Scientist: The target is an outer membrane protein beta-barrel domain-containing protein from Sporocytophaga, possibly just one domain of it: MLSCALMCLTFIKAHAQSQNEANYEKFIGEPVVKFGAHFHHSNYIESYNTNAGGFILEASGPRMGVSYTGRIGATSSNQFYAYTGAGQVIGLYLLKDSKNTGLGVLGLIGMLIPESFILYSYPTSKSRLGFYLSPWGVEHIPDKETKVSIEAGVKYSRKLSDRFYIEPFIGAKAIYKTDRQAVSAGLNFFFTK

The starting design is a 63-residue minibinder: GIFRRLFEIQSRRFQRMRREDERALRRLGGEARRRFERYAAIDNAANLAMLAHLRLMARIFED

The two are predicted to dock like this:
């Protein structure tokens, strides 16, 4: 009984160390920063839809990453729709309209706040599974109030070549202080050197 | 609230990651050690940004 428990603990420790080293080995040679095209669809319960496209910047290490997106599109009622992270919106406002050095510095800090946080695992050598959380996005629909959203989901990144990755994703989105919820899905296509 | 709970979960995960990395670094030297340190630094920066973000969200929406 005690010997079996000690052997199991030893095996768990060895397995955990091997997985950590395997993650670093699989990451060697991968780009730390990736740029790409971003496509996003949200289907809300009330038959209200949004479709948007834009760009994505992702920075990551072996186990964690952050991303920044900018996108524009339209609602199912043909209204203009824009989405980005709240940090970027606040940062650009403070940086552009700064009247003193303190606000300028806060603006630069705001632009560095990531929109999404990703936790990675490596099911194969050519692919990466990411669990993402975007805890405060800003959605702007011209005929409606600007809204703050939260989105969480799963992304699957597949290396197509040394220079190209494809990354479908699916998630759930909710708008703070409302009953509005959506299923979100989309695609990131990354270009690297 | 959910943001405070997420902060606590991720904080414990971050502490485990730091301990595992310290143990792994003790076995490495030279170029392999420097490469590991660079990658771990990126993971650590993302973790700290996530923790700061979750703490802020908890204060804004749960206080």
């Amino acid at each position: 009984m005690l010997s079996c428990a000690l052997m199991c603990l030893t095996f768990i420790k060895a397995h955990a160390q091997s997985q950590n080293e395997a993650n670093y080995e699989k990451f060697i040679g991968e780009p730390v920063v990736k740029f790409g095209a971003h496509f996003h669809h949200s289907n809300y319960i009330e038959s209200y839809n949004t479709n948007a496209g834009g760009f994505i910047l992702e920075a990551s290490g072996p186990r964690m990453g952050v991303s920044y997106t900018g996108r524009i599109g339209a609602t199912s009622s043909n209204q203009f729709y824009a989405y980005t992270g709240a940090g970027q919106v606040i940062g650009l406002y403070l940086l552009k309209d700064s009247k003193n050095t303190g606000l300028g510095v806060l603006g630069l800090i705001g632009m560095l706040i990531p929109e999404s946080f990703i936790l990675y695992s490596y099911p194969t050598s050519k692919s990466r599974l990411g669990f993402y959380l975007s805890p405060w996005g800003v959605e702007h629909i011209p005929d409606k109030e600007t809204k703050v959203s939260i989105e969480a989901g799963v992304k699957y990144s597949r290396k197509l070549s040394d220079r190209f990755y494809i990354e479908p994703f699916i998630g759930a989105k909710a708008i703070y202080k409302t009953d509005r919820q959506a299923v979100s899905a989309g695609l990131n296509f990354f270009f690297t050197k | 609230g959910i943001f405070r709970r997420l902060f606590e979960i991720q904080s414990r995960r971050f502490q485990r990651m730091r301990r595992e990395d310290e143990r792994a670094l003790r076995r490495l030297g030279g170029e392999a050690r420097r490469r590991f340190e660079r990658y771990a630094a990126i993971d650590n920066a993302a973790n700290l940004a996530m923790l700061a973000h979750l703490r802020l969200m908890a204060r804004i929406f749960e206080d």

Where does it sit?

Colleague: Its second helix lies across the target's Met64 and Phe117, reaching Tyr24 and Ile28 at one end and Trp136 and Tyr176 at the other. Binder Asp43 and Asp21 form salt bridges with the target's loop residue Arg63. All structures and outcomes here are computed predictions, with nothing measured.

Scientist: What happens when the first step makes Leu6Tyr, Gln10Tyr and Ala49Val in the binder?

Colleague: The modelled interface deteriorates sharply, with no reliable placement for the binder. Leu6 has no stable target contact, Gln10 grazes the target's Met64 and Leu119, and Ala49 skims its Phe117. All three grow, so crowding is possible. The starting design stays as the parent, the best so far, on which each step builds.

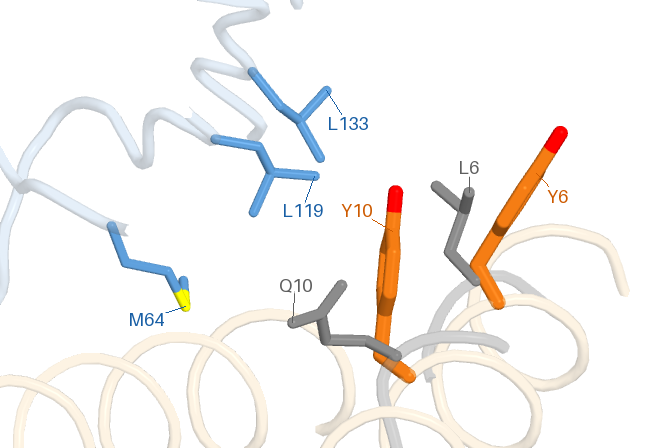
Gln10Tyr and Leu6Tyr, overlaid on the parent's pose near target Met64, Leu119 and Leu133, with old side chains gray, new ones orange and target residues blue. In every panel, a dashed line is a polar contact in that particular model; the discussion ignores those that don't recur across predictions.

Scientist: And Met17Ile, Arg35Phe, Met50Gln and Met57Ala?

Colleague: They are expected to reduce affinity greatly, and the binding pose becomes uncertain. In the parent, Met17 touches target Arg63, Arg35 touches target Ile28, Met50 covers target Met64 and Phe117, and Met57 meets target Pro135, Trp136 and Tyr176. Making position 50 polar and shortening 57 may sacrifice hydrophobic packing, though neither is isolated.

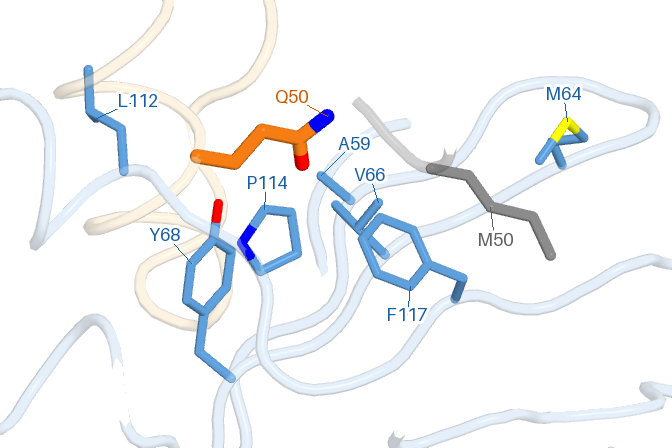
Met50Gln, overlaid on the parent's pose near target Met64 and Phe117.

Scientist: What about Glu20Leu, Arg35Leu and Asn47Gln?

Colleague: Here the modelled interface deteriorates severely, leaving no dependable pose. Glu20 lies at the fringe of target Arg63, so leucine removes a nearby complementary charge. Asn47 rests on target Met64, where a longer amide may fit poorly. Arg35's share cannot be separated here.

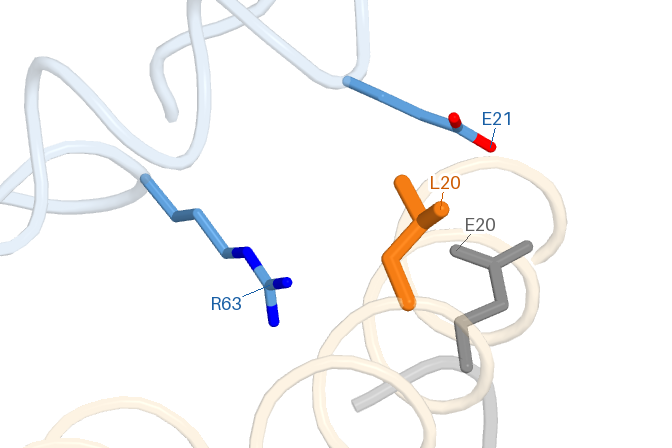
Glu20Leu beside target Glu21 and Arg63.

Scientist: Suppose the mutations are Arg13Phe, Ala46Ser and Met57Phe.

Colleague: Expect a large reduction in affinity, with no convincing complex predicted. Arg13 only brushes the target's Arg63, Met64 and Leu119. Serine puts a hydroxyl where Ala46 meets the target's nonpolar Met64, and a rigid ring at 57 may be less accommodating than methionine. Any could contribute.

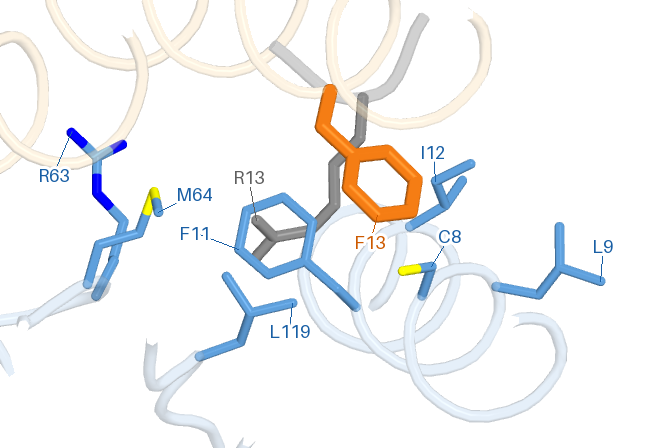
Arg13Phe near target Arg63, Met64 and Leu119.

Scientist: How do Glu20Asp, Arg35Glu and Ile42Thr fare?

Colleague: The modelled interface deteriorates heavily, and the binder finds no trustworthy position. Ile42 sits against the target's Val32, Ser60 and Gly61, where threonine would add polarity. The charge reversal at 35 and the shorter acid near target Arg63 are also suspects.

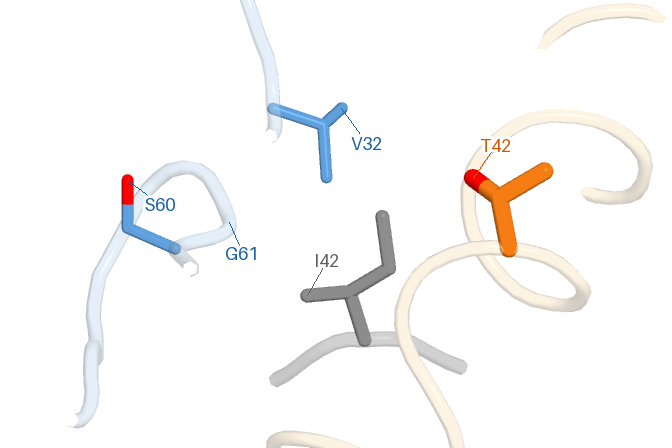
Ile42Thr, overlaid on the parent's pose against target Val32, Ser60 and Gly61.

Scientist: What does His53Tyr do alone?

Colleague: It is expected to reduce affinity. Histidine lies on the target's Ile113 and Phe117, whereas tyrosine moves to its Pro135 and Trp136. Despite gains elsewhere, binder Phe3, Met57 and Phe61 lose touch with target Ile150, Pro135 and Tyr176, respectively. In this parent, the larger ring seems to come at its neighbours' expense.

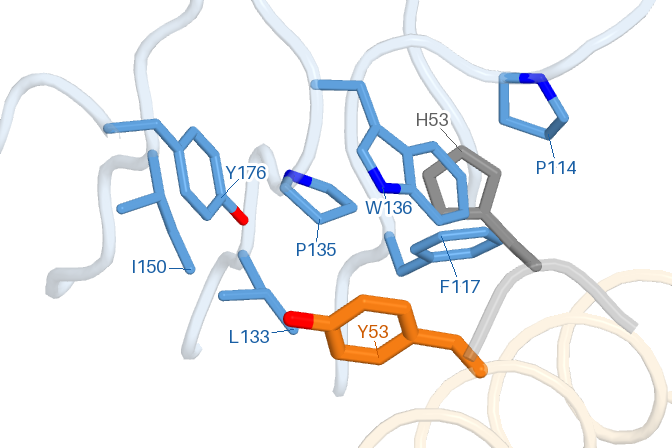
His53Tyr among target Phe117, Pro135 and Trp136.

Scientist: And Asp43Ser?

Colleague: That single mutation makes the modelled interface deteriorate drastically, with no credible pose remaining. Asp43 pairs with the charge of target Arg63 and hydrogen-bonds to the backbone of target Arg63 and Met64. Serine is shorter and neutral, so it probably cannot anchor that loop in the same way.

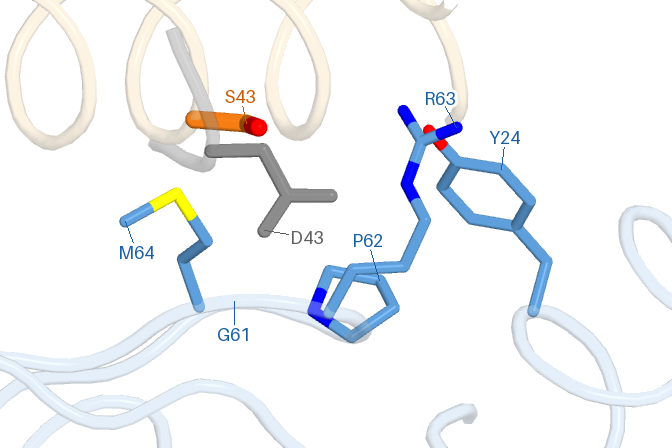
Asp43Ser, overlaid on the parent's pose beside target Gly61, Arg63 and Met64.

Scientist: What comes of His53Leu?

Colleague: The modelled interface deteriorates. Leucine keeps target Phe117 and exchanges target Ile113 for Pro135 and Trp136, but the binder shifts. As with tyrosine, binder Phe3 leaves target Ile150 and binder Met57 leaves target Pro135. Added hydrophobicity at 53 appears insufficient by itself.

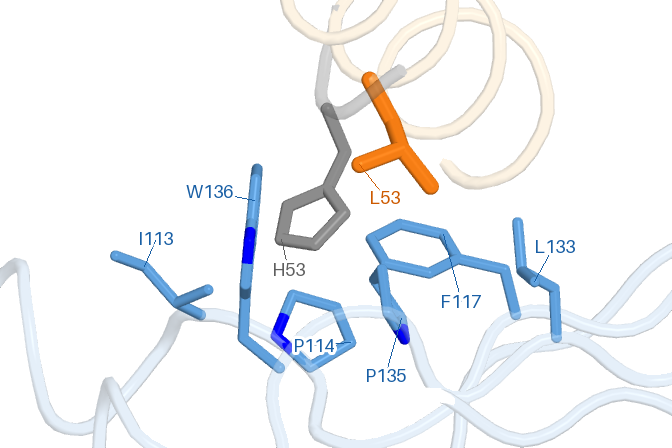
His53Leu near target Ile113, Phe117, Pro135 and Trp136.

Scientist: Take Ile9Ala, Arg13Leu, Ala24Arg and Ile42Val together.

Colleague: The modelled interface improves, and all four pass into the new parent. Leu13 settles against target Leu119, which arginine only grazed. Arg24 makes a salt bridge to target Glu21 where alanine had no stable contact, though it also approaches the positive target Arg63. Val42 keeps isoleucine's partners, and position 9 stays off the target. The new nonpolar contact and charge pair are plausible reasons, but the credit is shared.

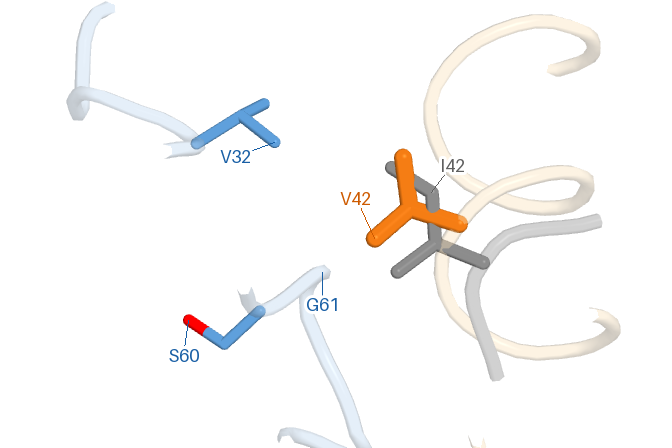
Ile42Val against target Val32, Ser60 and Gly61.

Scientist: From that parent, what about Phe3Gln, Arg35Ala and Leu54Tyr?

Colleague: Affinity is expected to fall steeply, and no pose is well supported. Glutamine removes the ring lying on target Ile150 and Tyr176. Alanine cannot make Arg35's hydrogen bond to target Tyr24, and tyrosine adds bulk where Leu54 skims target Leu133. Which matters most is unresolved.

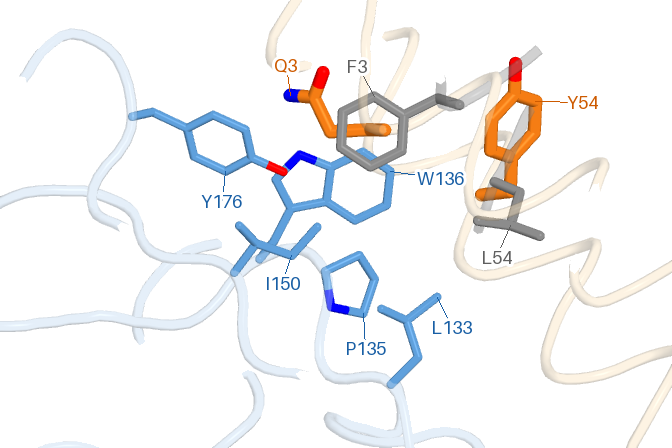
Phe3Gln and Leu54Tyr with target Leu133, Ile150 and Tyr176.

Scientist: How about Met50Ser by itself?

Colleague: The modelled interface deteriorates markedly. Serine still touches target Phe117, and binder Leu56 even picks up target Ile90, so the contacts alone do not explain it. Presumably a small polar side chain buries much less of this hydrophobic patch than methionine does.

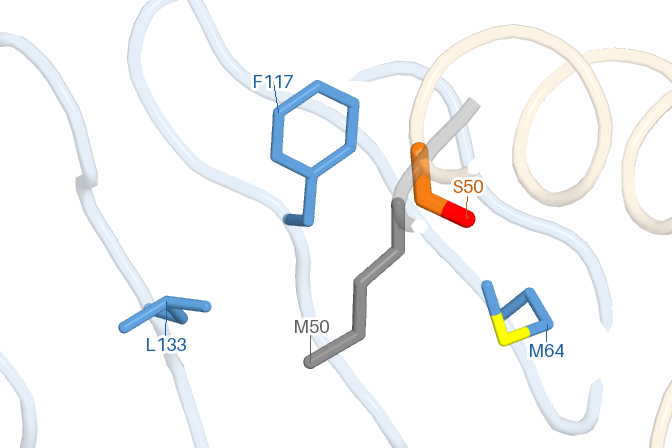
Met50Ser near target Met64, Phe117 and Leu133.

Scientist: What follows from Met17His, Val42Leu and Asp43Gln?

Colleague: They are expected to reduce affinity substantially, and the placement becomes unreliable. Glutamine can hydrogen-bond but lacks the charge to pair with target Arg63, echoing Asp43Ser. The set also alters Met17's packing against target Arg63 and Met64, and the shape that meets target Val32.

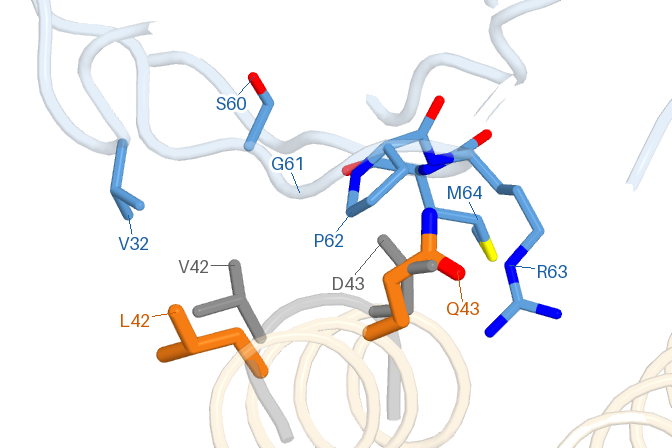
Asp43Gln and Val42Leu, overlaid on the parent's pose near target Val32, Arg63 and Met64.

Scientist: And Met17Arg, Asp21Glu and Ala40Thr?

Colleague: A large deterioration shows in the modelled interface. Arg17 hydrogen-bonds to target Gln19, but gives up methionine's packing and brings positive charge close to target Arg63. Binder Leu13 also loses target Leu119. Binder Glu21 preserves the salt bridge and position 40 stays clear of the target, so repulsion at 17 is a reasonable guess.

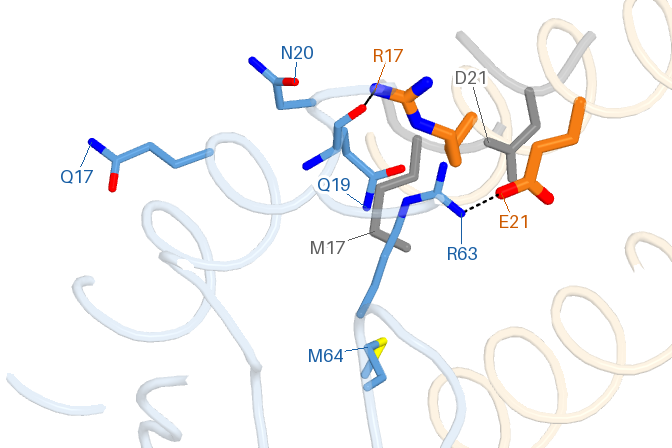
Met17Arg and Asp21Glu near target Gln19 and Arg63.

Scientist: What does Arg35Leu do on its own?

Colleague: Expected affinity is essentially unchanged, and the parent stays. Leucine keeps the contact with target Ile28 while dropping the hydrogen bond to target Tyr24, so that bond looks dispensable. This hints that the earlier set containing Arg35Leu suffered from its other mutations, although the parent differed.

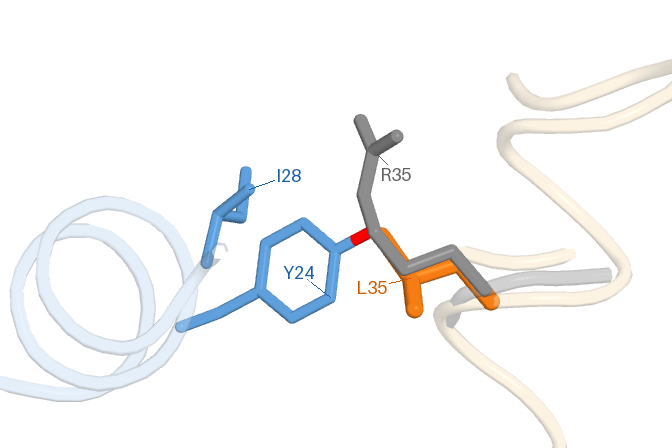
Arg35Leu beside target Tyr24 and Ile28.

Scientist: Consider Ala9Gln, Leu13Gln, Tyr39Phe and Asp43Thr.

Colleague: The modelled interface deteriorates badly, with no secure pose. Position 9 has no contact to lose, but Gln13 is a polar replacement facing target Leu119, and Phe39 lacks the hydroxyl that bonds to the backbone of target Gly29. Thr43 again removes the charge facing target Arg63, which might be enough by itself.

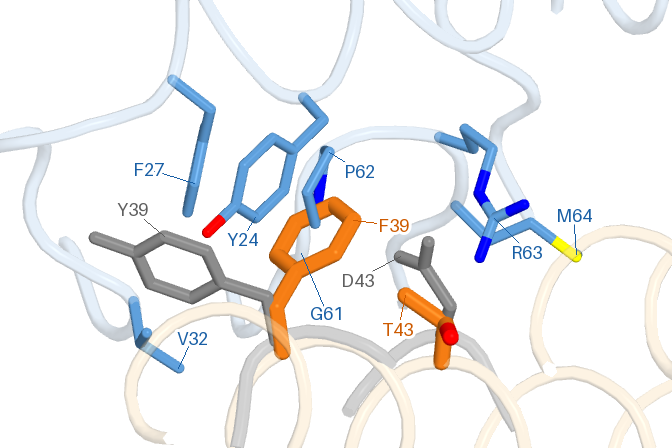
Tyr39Phe and Asp43Thr, overlaid on the parent's pose near target Tyr24, Phe27 and Arg63.

Scientist: What about Ala9Ile, Gln10Phe and His53Gln?

Colleague: These are expected to reduce affinity considerably. Neither Ile9 nor Phe10 makes a lasting target contact. Gln53 keeps the hydrogen bond that histidine makes to target Trp136 in this parent and adds one to the backbone of target Pro114, while losing target Pro135. Those modest differences do not readily explain the drop.

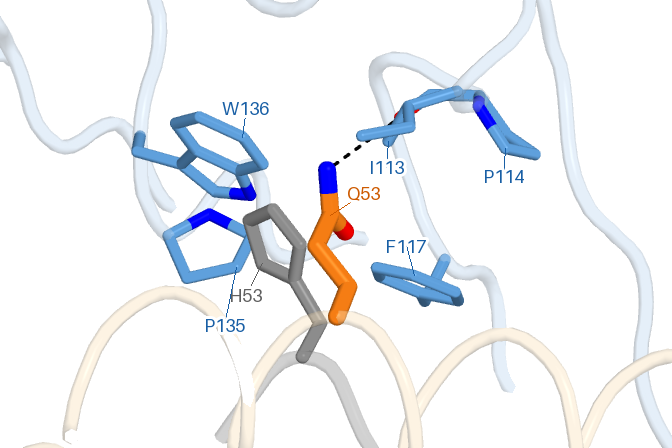
His53Gln among target Pro114, Phe117, Pro135 and Trp136.

Scientist: And Met17Asn, Met50Phe and His53Tyr in combination?

Colleague: They are expected to enhance affinity, and all three enter the parent. Phe50 extends methionine's contact with target Phe117 to the target's Ile12, Met64 and Leu119. Tyr53 gives up target Ile113 and the hydrogen bond to target Trp136, but retains its other packing and adds target Leu133. Asn17 hydrogen-bonds to target Gln19 without bringing a charge near target Arg63. Some contacts go, including binder Leu13 with target Leu119. Since His53Tyr alone was unfavorable in the starting design, its effect probably depends on the surrounding residues.

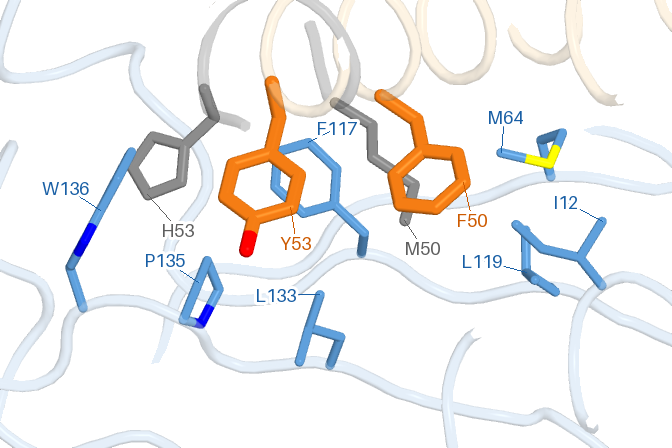
His53Tyr and Met50Phe with target Ile12, Met64, Phe117, Leu133 and Trp136.

Scientist: What happens with Leu6Ala?

Colleague: The modelled interface improves, so alanine is kept. Binder Leu6 by now touches target Leu9 and Ile12, and alanine retains only Leu9. However, binder Ile2 gains target Leu6 and binder Phe3 gains target Cys4 and Ala5, while binder Tyr39 loses a hydrogen bond to target Arg128. The smaller side chain may let the binder's first helix nestle against the target's N-terminal helix.

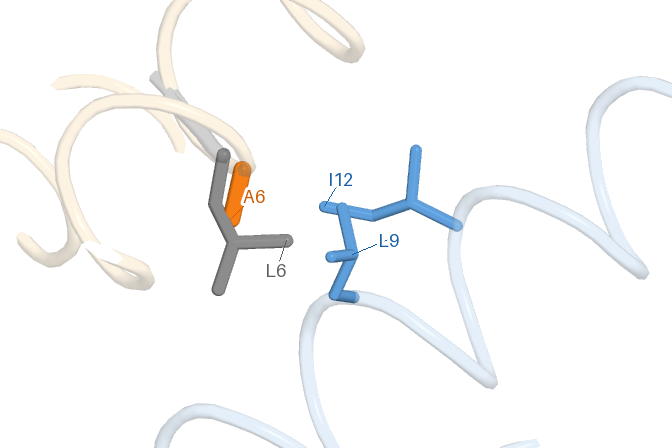
Leu6Ala beside target Leu9 and Ile12.

Scientist: Which design comes out best overall?

Colleague: That one, with a confidently modelled interface greatly improved over the start. It carries Leu6Ala, Ile9Ala, Arg13Leu, Met17Asn, Ala24Arg, Ile42Val, Met50Phe and His53Tyr: GIFRRAFEAQSRLFQRNRREDERRLRRLGGEARRRFERYAAVDNAANLAFLAYLRLMARIFED

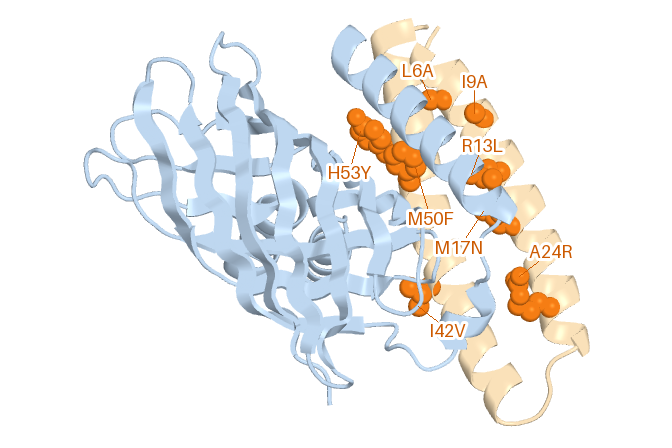
The whole final complex, with the target pale blue, the binder pale orange and side chains that differ from the start as orange spheres.

Scientist: So what does this target want from a binder?

Colleague: The predictions favor aspartate at binder position 43, gripping the target's Arg63 and the adjoining backbone, with binder Asp21 as a second charge partner. They favor a large hydrophobic side chain at 50, over target Met64 and Phe117. Phenylalanine serves there alongside Tyr53, which reaches target Trp136, and neutral Asn17, though these three are supported only as a set.

Around that core, the best design keeps Tyr39 against target Phe27 and Pro62, nonpolar Val42 against target Val32, and Ala46 and Asn47 on target Met64. Its Arg24 and Arg27 end up pairing with target Glu25. A small residue at 6 is favored beside the target's N-terminal helix, while 35 tolerates leucine as well as arginine.

The predictions argue against neutralizing position 43, putting a small polar residue at 50, or swapping the starting His53 for tyrosine or leucine alone. More tentatively, they suggest avoiding positive charge at 17, next to target Arg63, and aromatic bulk at 10.